# Reshaping a nanobody against a DUF6881 protein

Our target was a DUF6881 domain-containing protein from Zooshikella ganghwensis, or possibly one domain of it.

Target sequence: MNYIKARWLHSDKDYPYLIYSEFSEDRYETRKVEVFYNNEYGFASEYKHTAKTRLGLAPIPSIQELQSNPEFEVGILTKEQFENIWITAINQ

Starting nanobody: QVQLVESGGGLVQPGGSLRLSCAASRSLLSIYSVGWYRQAPGKERESVASHTSSGIINYADSVKGRFTISRDNAKNTVYLQMNSLKPEDTAVYYCTTILPFMAERSWGQGTQVTVSS

Computed backbone of the complex, before any changes:
């Protein structure tokens, strides 16, 4: 499993500004947490999701490819860092 | 929001070739998964070709060996080279993109391809 944090630099309040993604070796998301500008958390997994959040439809590009886009600032997470955010999102 | 504009459609004889182009409004194609779909009259929209951001390319069985998807990231353009065209390829062709992390596709307006003697 791989874990990343992406800050998405945009001004549309209906879209998240922070995305935390867990994805498998095939680079498809298995869990996701989104943070919206009103500080609302969305989450998604294979079995459960909040109203505005779904697993992505495309494989996650490399960190280098993501960072080549000026709209994204991307960092690597540990499993523990992701789990802490996941627990926060599901207990909201 | 990515805006997509297709071009290059038209009328062509069986066995002919066309090259479709899809211009994107932003320089985001390097991280996008891109694809081509088509919709014939009275049929559902179907996938024709896809090109993931990681470089994986897939084709529908009906077009393998005849169609080639490519992208030019410097020009923010996706292409579909269509060779050995058949009447069955007659459809409106749509360019589509998926931004990483997103559960929704963006679609172009479509371009008509007609293969007829």
């Amino acid at each position: 499993m791989n874990y990343i944090k992406a800050r998405w630099l945009h001004s549309d309040k209906d879209y998240p500004y922070l995305i935390y993604s867990e994805f498998s070796e095939d680079r498809y998301e298995t869990r996701k947490v989104e943070v919206f500008y009103n500080n609302e958390y969305g989450f998604a997994s294979e079995y459960k999701h909040t109203a505005k959040t779904r697993l992505g439809l495309a494989p996650i590009p490399s960190i280098q490819e993501l960072q080549s886009n000026p709209e994204f600032e991307v960092g690597i997470l540990t499993k523990e860092q992701f789990e802490n955010i996941w627990i926060t999102a599901i207990n909201q | 929001q990515v805006q997509l504009v297709e071009s290059g459609g038209g009328l062509v004889q069986p066995g002919g070739s066309l090259r479709l182009s899809c211009a994107a409004s932003r320089s985001l194609l390097s991280i996008y998964s891109v694809g081509w779909y088509r919709q014939a009259p009275g049929k559902e929209r179907e996938s024709v070709a896809s090109h993931t951001s990681s470089g994986i390319i897939n084709y529908a069985d009906s077009v393998k060996g005849r169609f080639t998807i490519s992208r030019d990231n410097a020009k923010n353009t996706v292409y579909l080279q269509m060779n050995s065209l058949k009447p069955e390829d007659t459809a409106v062709y749509y360019c589509t993109t998926i931004l990483p992390f997103m559960a929704e596709r963006s679609w172009g307006q479509g371009t008509q391809v007609t293969v007829s003697s």

Residues are numbered sequentially along each chain, not by an antibody scheme. The site was a hydrophobic patch built from target strands and a helix, including I4, A6, I19, L66 and F72, with acidic E65 and E71 at its rim. The nanobody's CDR3 loop put F101 into the patch, while CDR1 and CDR2 lay alongside.

All structures and binding effects here were computed, and experiments might tell a different story.

Each variant was built on and compared with the best design so far, which we'll call the reference.

## L29->T and S54->G

We began with CDR1's L29, which had no steady contact, and CDR2's S54, which grazed target P59. The pair of replacements was likely an improvement, and became the reference.

T29 hydrogen-bonded to target N69, while G54 made no lasting contact. A polar partner plausibly suited that amide, though either replacement could have been responsible.

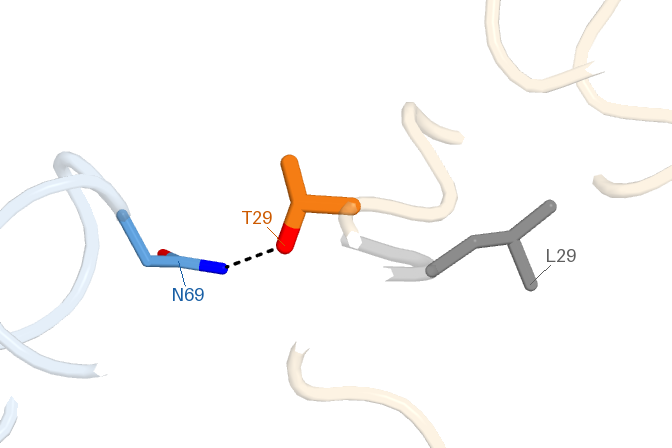
L29->T beside target N69, with the old side chain gray, the new one orange and target residues blue. Throughout, dashed lines are the polar contacts of just the one model drawn; only those that persist from model to model count as bonds in the text.

## P100->L

In CDR3, P100 rested against target P61 and L66. The predicted verdict on leucine: better. It was carried forward.

L100 packed against target P61 and F72, and the whole pose shifted. Binder R26 traded its salt bridge with target E71 for one with D12, and binder Q1 reached target Y15. Leucine's reach, or release from proline's rigid backbone, may have allowed a better seating.

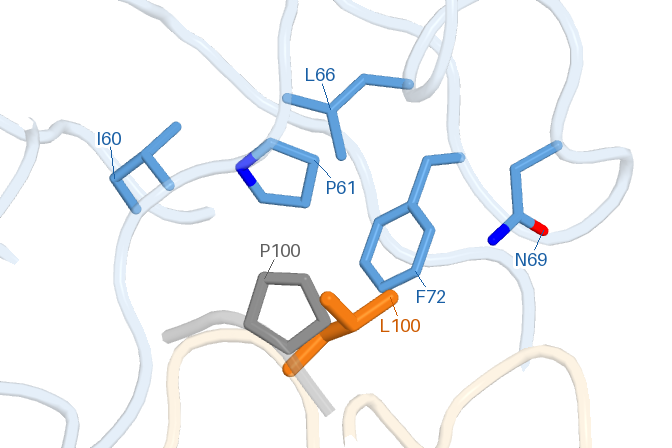
P100->L among target I60, P61, L66, N69 and F72.

## T29->S and Y32->F

In the new pose, CDR1's T29 hydrogen-bonded to target E71 and, through its backbone, to N69. Nearby Y32 lay on target A58 and P59. On this prediction, the two replacements would make binding weaker, so the reference stood.

S29 kept the backbone bond but merely touched E71, and F32 added target P61. The lost hydrogen bond may have mattered, as may binder E104 leaving target Y15.

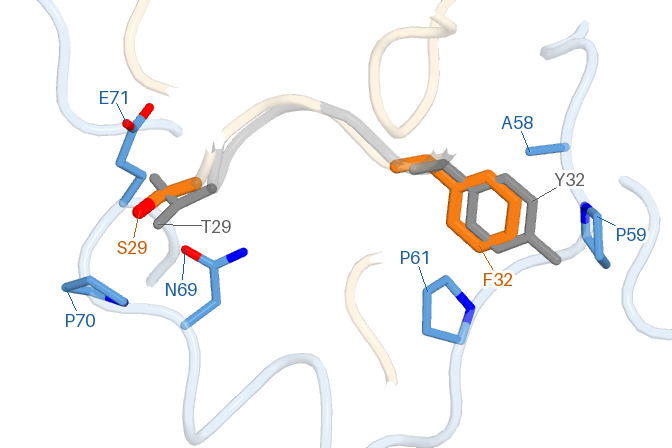
T29->S and Y32->F near target A58, P59, P61, N69, P70 and E71.

## A103->Y

CDR3's A103 sat against target R54. Given tyrosine there, the nanobody was expected to bind no differently, and alanine stayed.

Y103 touched target L57 as well as R54. The position apparently had room for a ring but offered little reward for one.

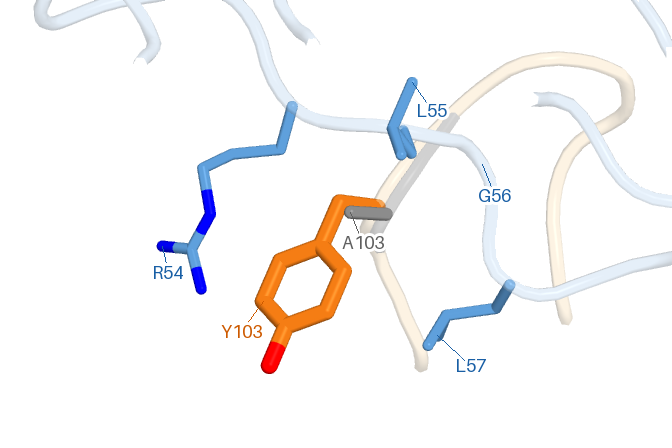
A103->Y beside target R54, L55, G56 and L57.

## T29->S and F101->W

Here T29, bonded to target N69 and E71, changed together with F101, which filled the patch of target I4, A6, I19, I60, L66 and F72. The combination was likely a setback and was dropped.

Both new residues kept their predecessors' contacts, so these explained little. The larger indole may have fitted less comfortably, but S29 and the loss of binder E104's contact with target Y15 were both shared with an earlier losing variant.

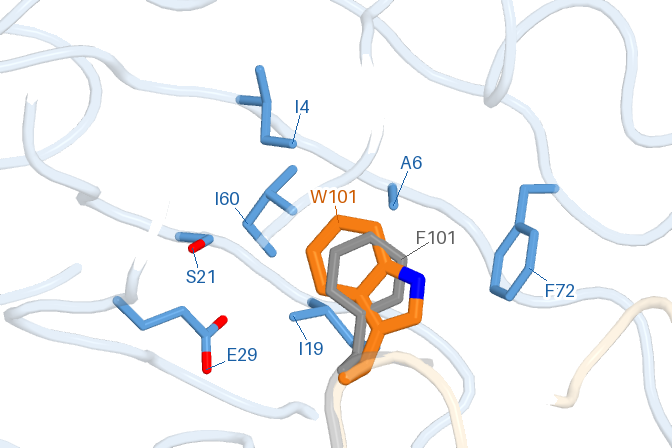
F101->W among target I4, A6, I19, S21, E29, I60 and F72.

## T29->F

Next, T29 changed alone, putting its bonds to target N69 and E71 at stake. The computed call: better, and a new reference.

F29 kept the backbone bond to N69, gave up the hydrogen bond to E71 and packed against target P70. Covering more of this target loop seemed worth more than the polar bond.

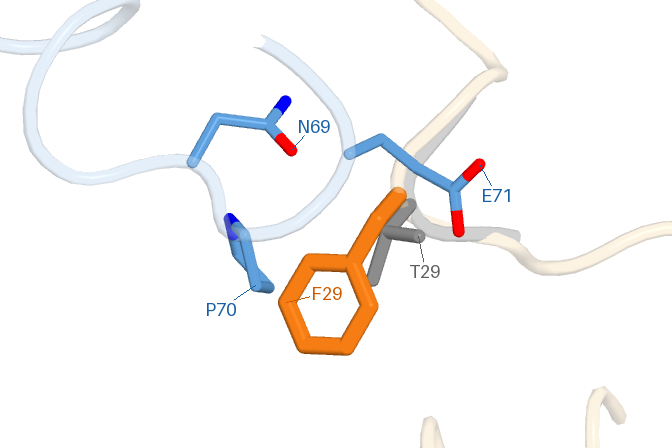
T29->F beside target N69, P70 and E71.

## S53->D

CDR2's S53 hydrogen-bonded to target E65. Aspartate was predicted to weaken binding, and serine stayed.

D53 put a negative charge next to the glutamate, probably turning an attraction into a repulsion. Binder I98 and A103 also lost touch with target L57.

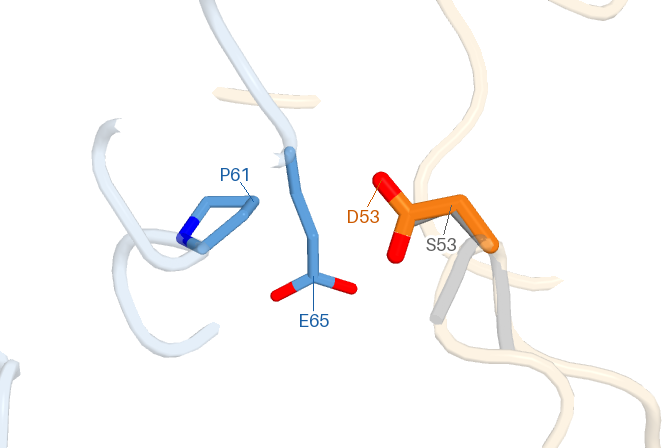
S53->D near target P61 and E65.

## L99->M and L100->F

In CDR3, L99 lay on target Y15, and L100 on target P61 and F72. With these replacements, the nanobody would likely bind far worse, and neither was kept.

M99 moved to target W8 and F72, while F100 met I60, P61 and L66. Binder F29 lost its backbone bond to target N69. Both replacements were hydrophobic, so the trouble was probably shape, with a rearranged CDR3 disturbing CDR1.

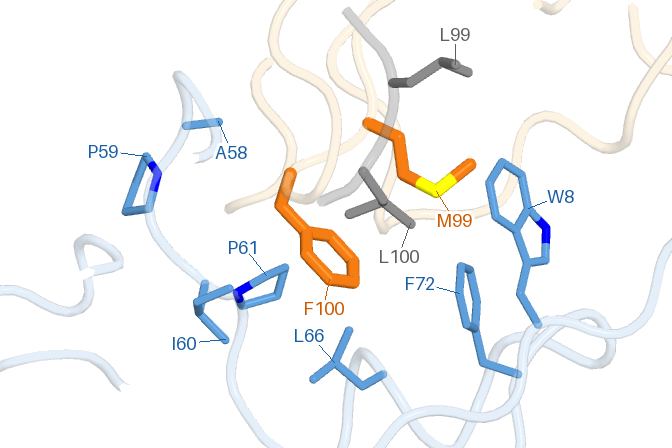
L99->M and L100->F among target W8, A58, P59, I60, P61, L66 and F72.

## S30->W and R105->E

CDR1's S30 touched only target W8, and CDR3's R105 brushed target L57. This pair was likely an improvement, and became the reference.

W30 spread across target W8, H10, Y15 and E71, while E105 remained peripheral. An indole among aromatic neighbors offered an appealing explanation, but the charge reversal was never tested alone and may have contributed.

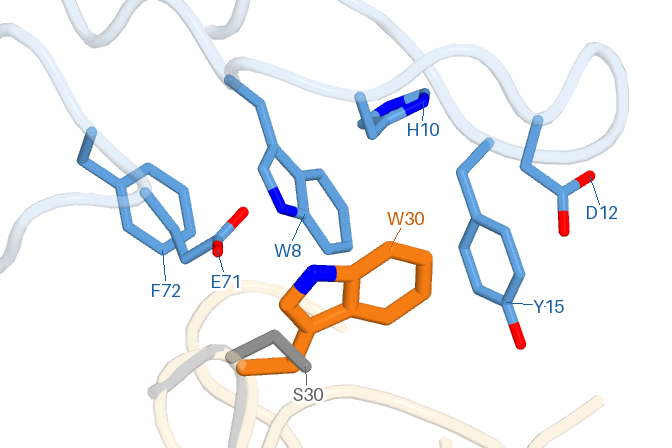
S30->W among target W8, H10, D12, Y15, E71 and F72.

## L100->I and E105->R

L100 still packed against target P61 and F72, and E105 only skimmed target L57. The prediction for this variant: far worse. The reference held.

I100 made just glancing contact with P61 and L66, and R105 remained at the margin. Isoleucine branches closer to the backbone, which may have spoiled leucine's fit, although the restored positive charge could share the blame.

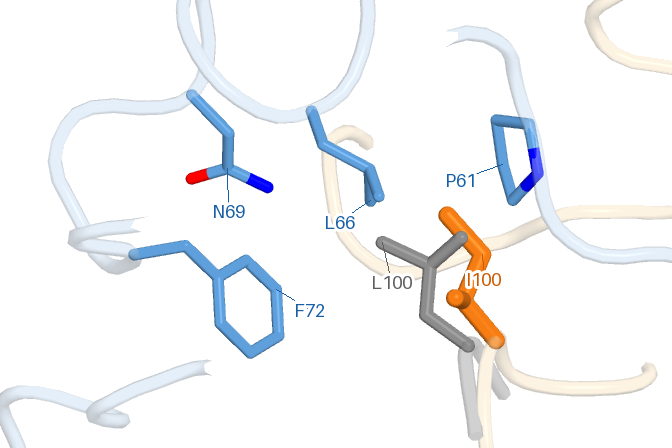
L100->I near target P61, L66, N69 and F72.

## R26->P and E105->Y

CDR1's R26 formed the salt bridge with target D12, while E105 lay at the edge of target L57. On this prediction, the pair would make binding much weaker, and it was discarded.

The complex could not be placed reliably, leaving no contacts to interpret. Proline could not have supplied the salt bridge, but tyrosine's part remained unknown.

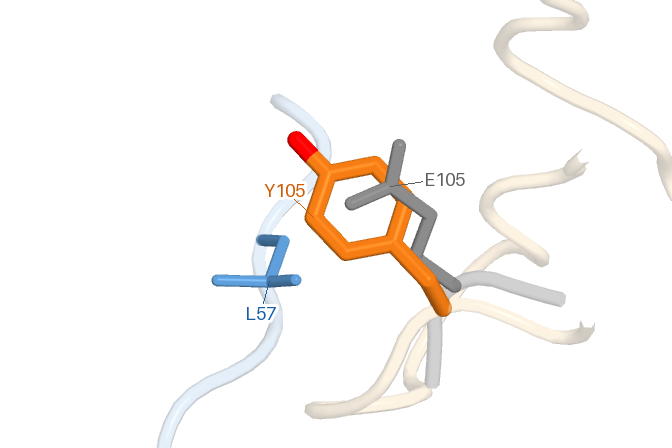
E105->Y beside target L57.

## S53->G and G54->S

Both CDR2 residues hydrogen-bonded to target E65, G54 through its backbone. With the two swapped, the nanobody was expected to bind far worse, so the original order stayed.

G53 and S54 hardly reached E65. Losing the hold on this glutamate was the probable cost, and the loop may also have needed glycine's flexibility at position 54.

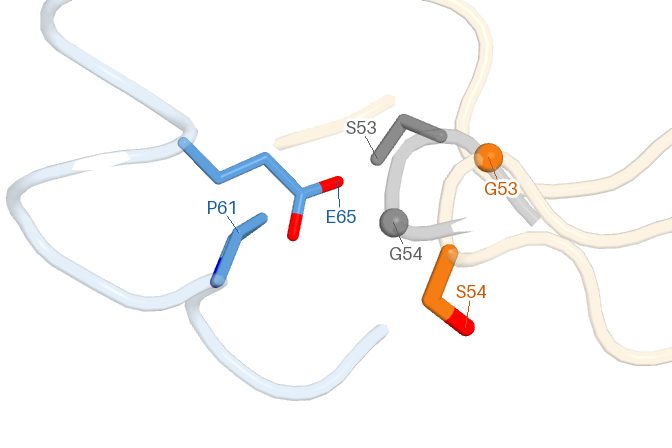
S53->G and G54->S near target P61 and E65.

## R26->E

Now R26, the partner of target D12, changed alone. Glutamate was likely a major setback, and arginine stayed.

E26 found no stable contact. This single replacement pointed to the value of a positive charge opposite D12, though it could not separate lost attraction from added repulsion.

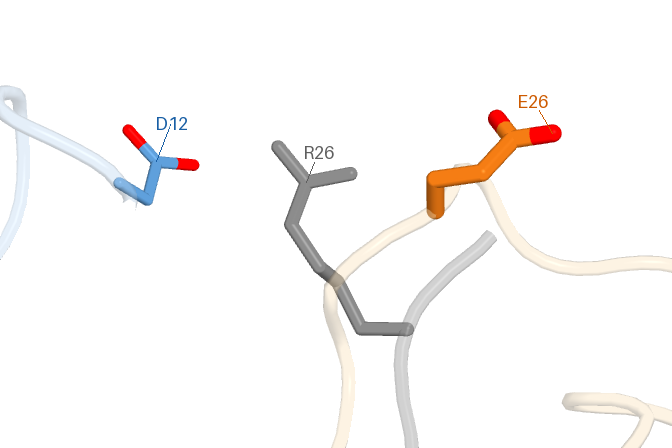
R26->E opposite target D12.

## L100->M and E104->A

L100 lay against target P61 and F72, while CDR3's E104 both packed against and hydrogen-bonded to target Y15. The modelled verdict: far worse. Neither replacement survived.

No trustworthy pose emerged. Alanine could not have made glutamate's hydrogen bond, and flexible methionine may have filled leucine's place poorly, but the effects could not be separated.

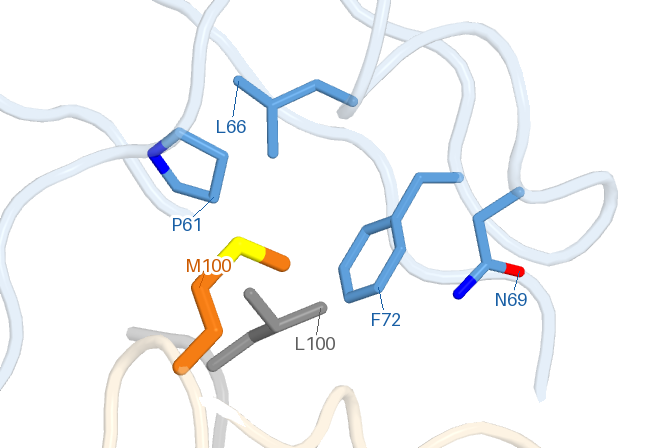
L100->M with target P61, L66, N69 and F72.

## F29->S and A103->S

F29 covered target N69, P70 and E71, and A103 touched target R54. Serine at both positions was predicted to weaken binding greatly, and the reference stood.

S29 hydrogen-bonded to N69 and E71 but no longer packed along the loop, while S103 still met R54. Binder E104 also let go of target Y15. Lost packing was a plausible cause, though serine at 29 was never tested alone.

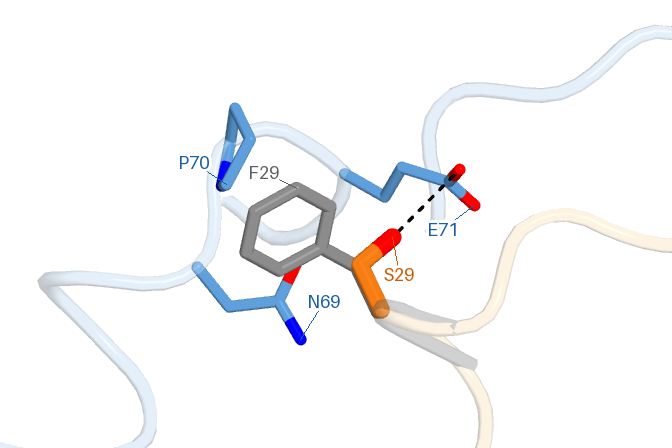
F29->S beside target N69, P70 and E71.

## S53->Y

We return to S53 and its hydrogen bond to target E65. Given tyrosine, the nanobody would likely bind about as well, so serine remained.

Y53 packed against target P61 and E65 and hydrogen-bonded to N69 and the E65 backbone. Binder G54, however, lost its own bond to E65, so gains and losses may have cancelled.

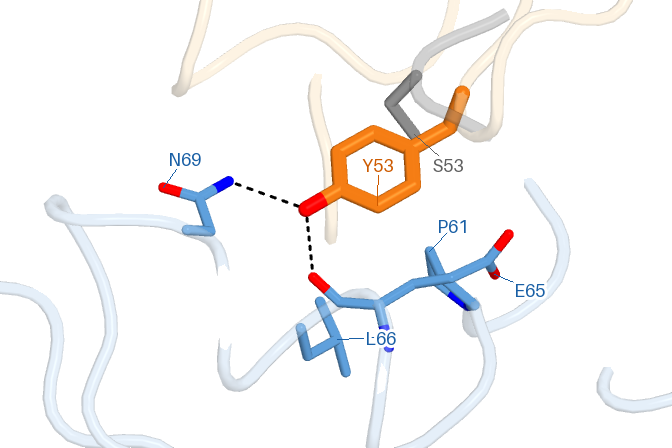
S53->Y among target P61, E65, L66 and N69.

## F29->N

This time F29, lying along target N69, P70 and E71, changed alone. Asparagine was likely a wash, and phenylalanine stayed.

N29 reproduced both the packing and the backbone bond to N69. What counted here was apparently covering the loop, which did not require an aromatic ring.

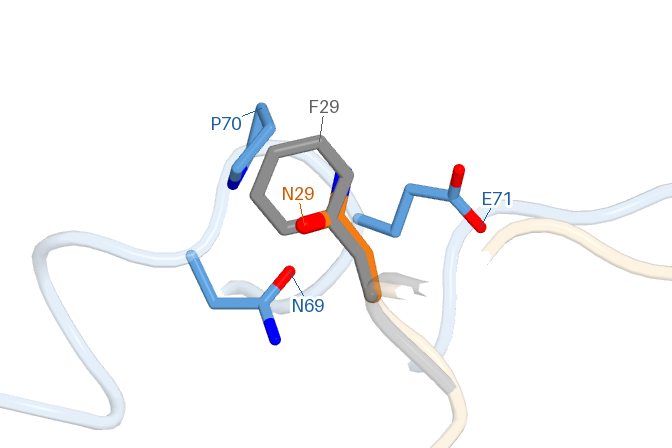
F29->N beside target N69, P70 and E71.

## F29->W and A103->V

F29, on the target's N69 to E71 loop, was replaced along with A103, next to target R54. The computed call: far worse, leaving the reference unchanged.

There was no dependable pose to inspect. Tryptophan may have been too bulky beside binder W30, or valine's branching may have strained CDR3, even though tyrosine had been tolerated there.

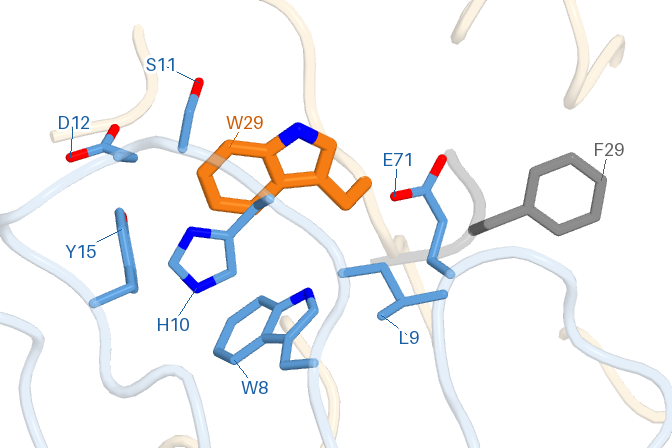
F29->W, with the variant overlaid on the earlier design's pose, near target W8, L9, H10, S11, D12, Y15 and E71.

## What the predictions favored

The best design carried L29->F, S30->W, S54->G, P100->L and R105->E. It was predicted to bind far better than the start, with a confidently modelled interface.

Final nanobody: QVQLVESGGGLVQPGGSLRLSCAASRSLFWIYSVGWYRQAPGKERESVASHTSGGIINYADSVKGRFTISRDNAKNTVYLQMNSLKPEDTAVYYCTTILLFMAEESWGQGTQVTVSS

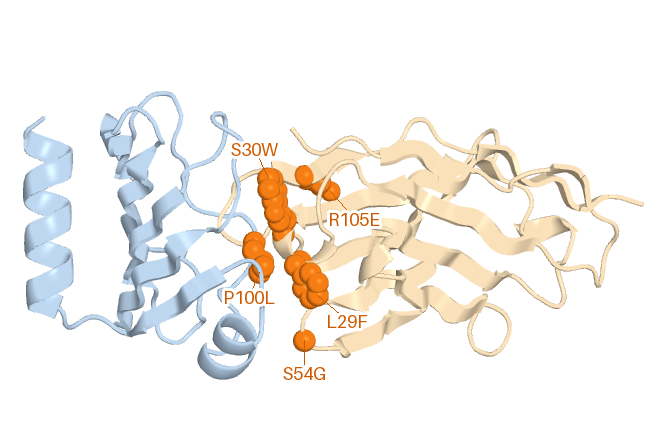
The whole final complex, with the target pale blue, the nanobody pale orange and side chains that differ from the start as orange spheres.

The predictions favored a hydrophobic CDR3 core, with phenylalanine at 101 in the patch and leucine at 100 against target P61 and F72. Backbone bonds from binder F101 to target K32 and from binder M102 to target L57 accompanied it. Every variant that replaced L100 fared far worse, though each carried a second replacement.

In CDR1, they favored arginine at 26 facing target D12, phenylalanine or asparagine at 29 covering target N69 to E71, and tryptophan at 30 among the target's aromatics, alongside glutamate at 105 in CDR3. Target E65 suited a neutral hydrogen-bond donor at binder position 53 followed by glycine, and target Y15 was held by binder L99 and E104.

The clearest things to avoid were acidic side chains opposite target D12 or E65. Extra contacts alone, as with tyrosine at binder position 53 or 103, brought no predicted gain.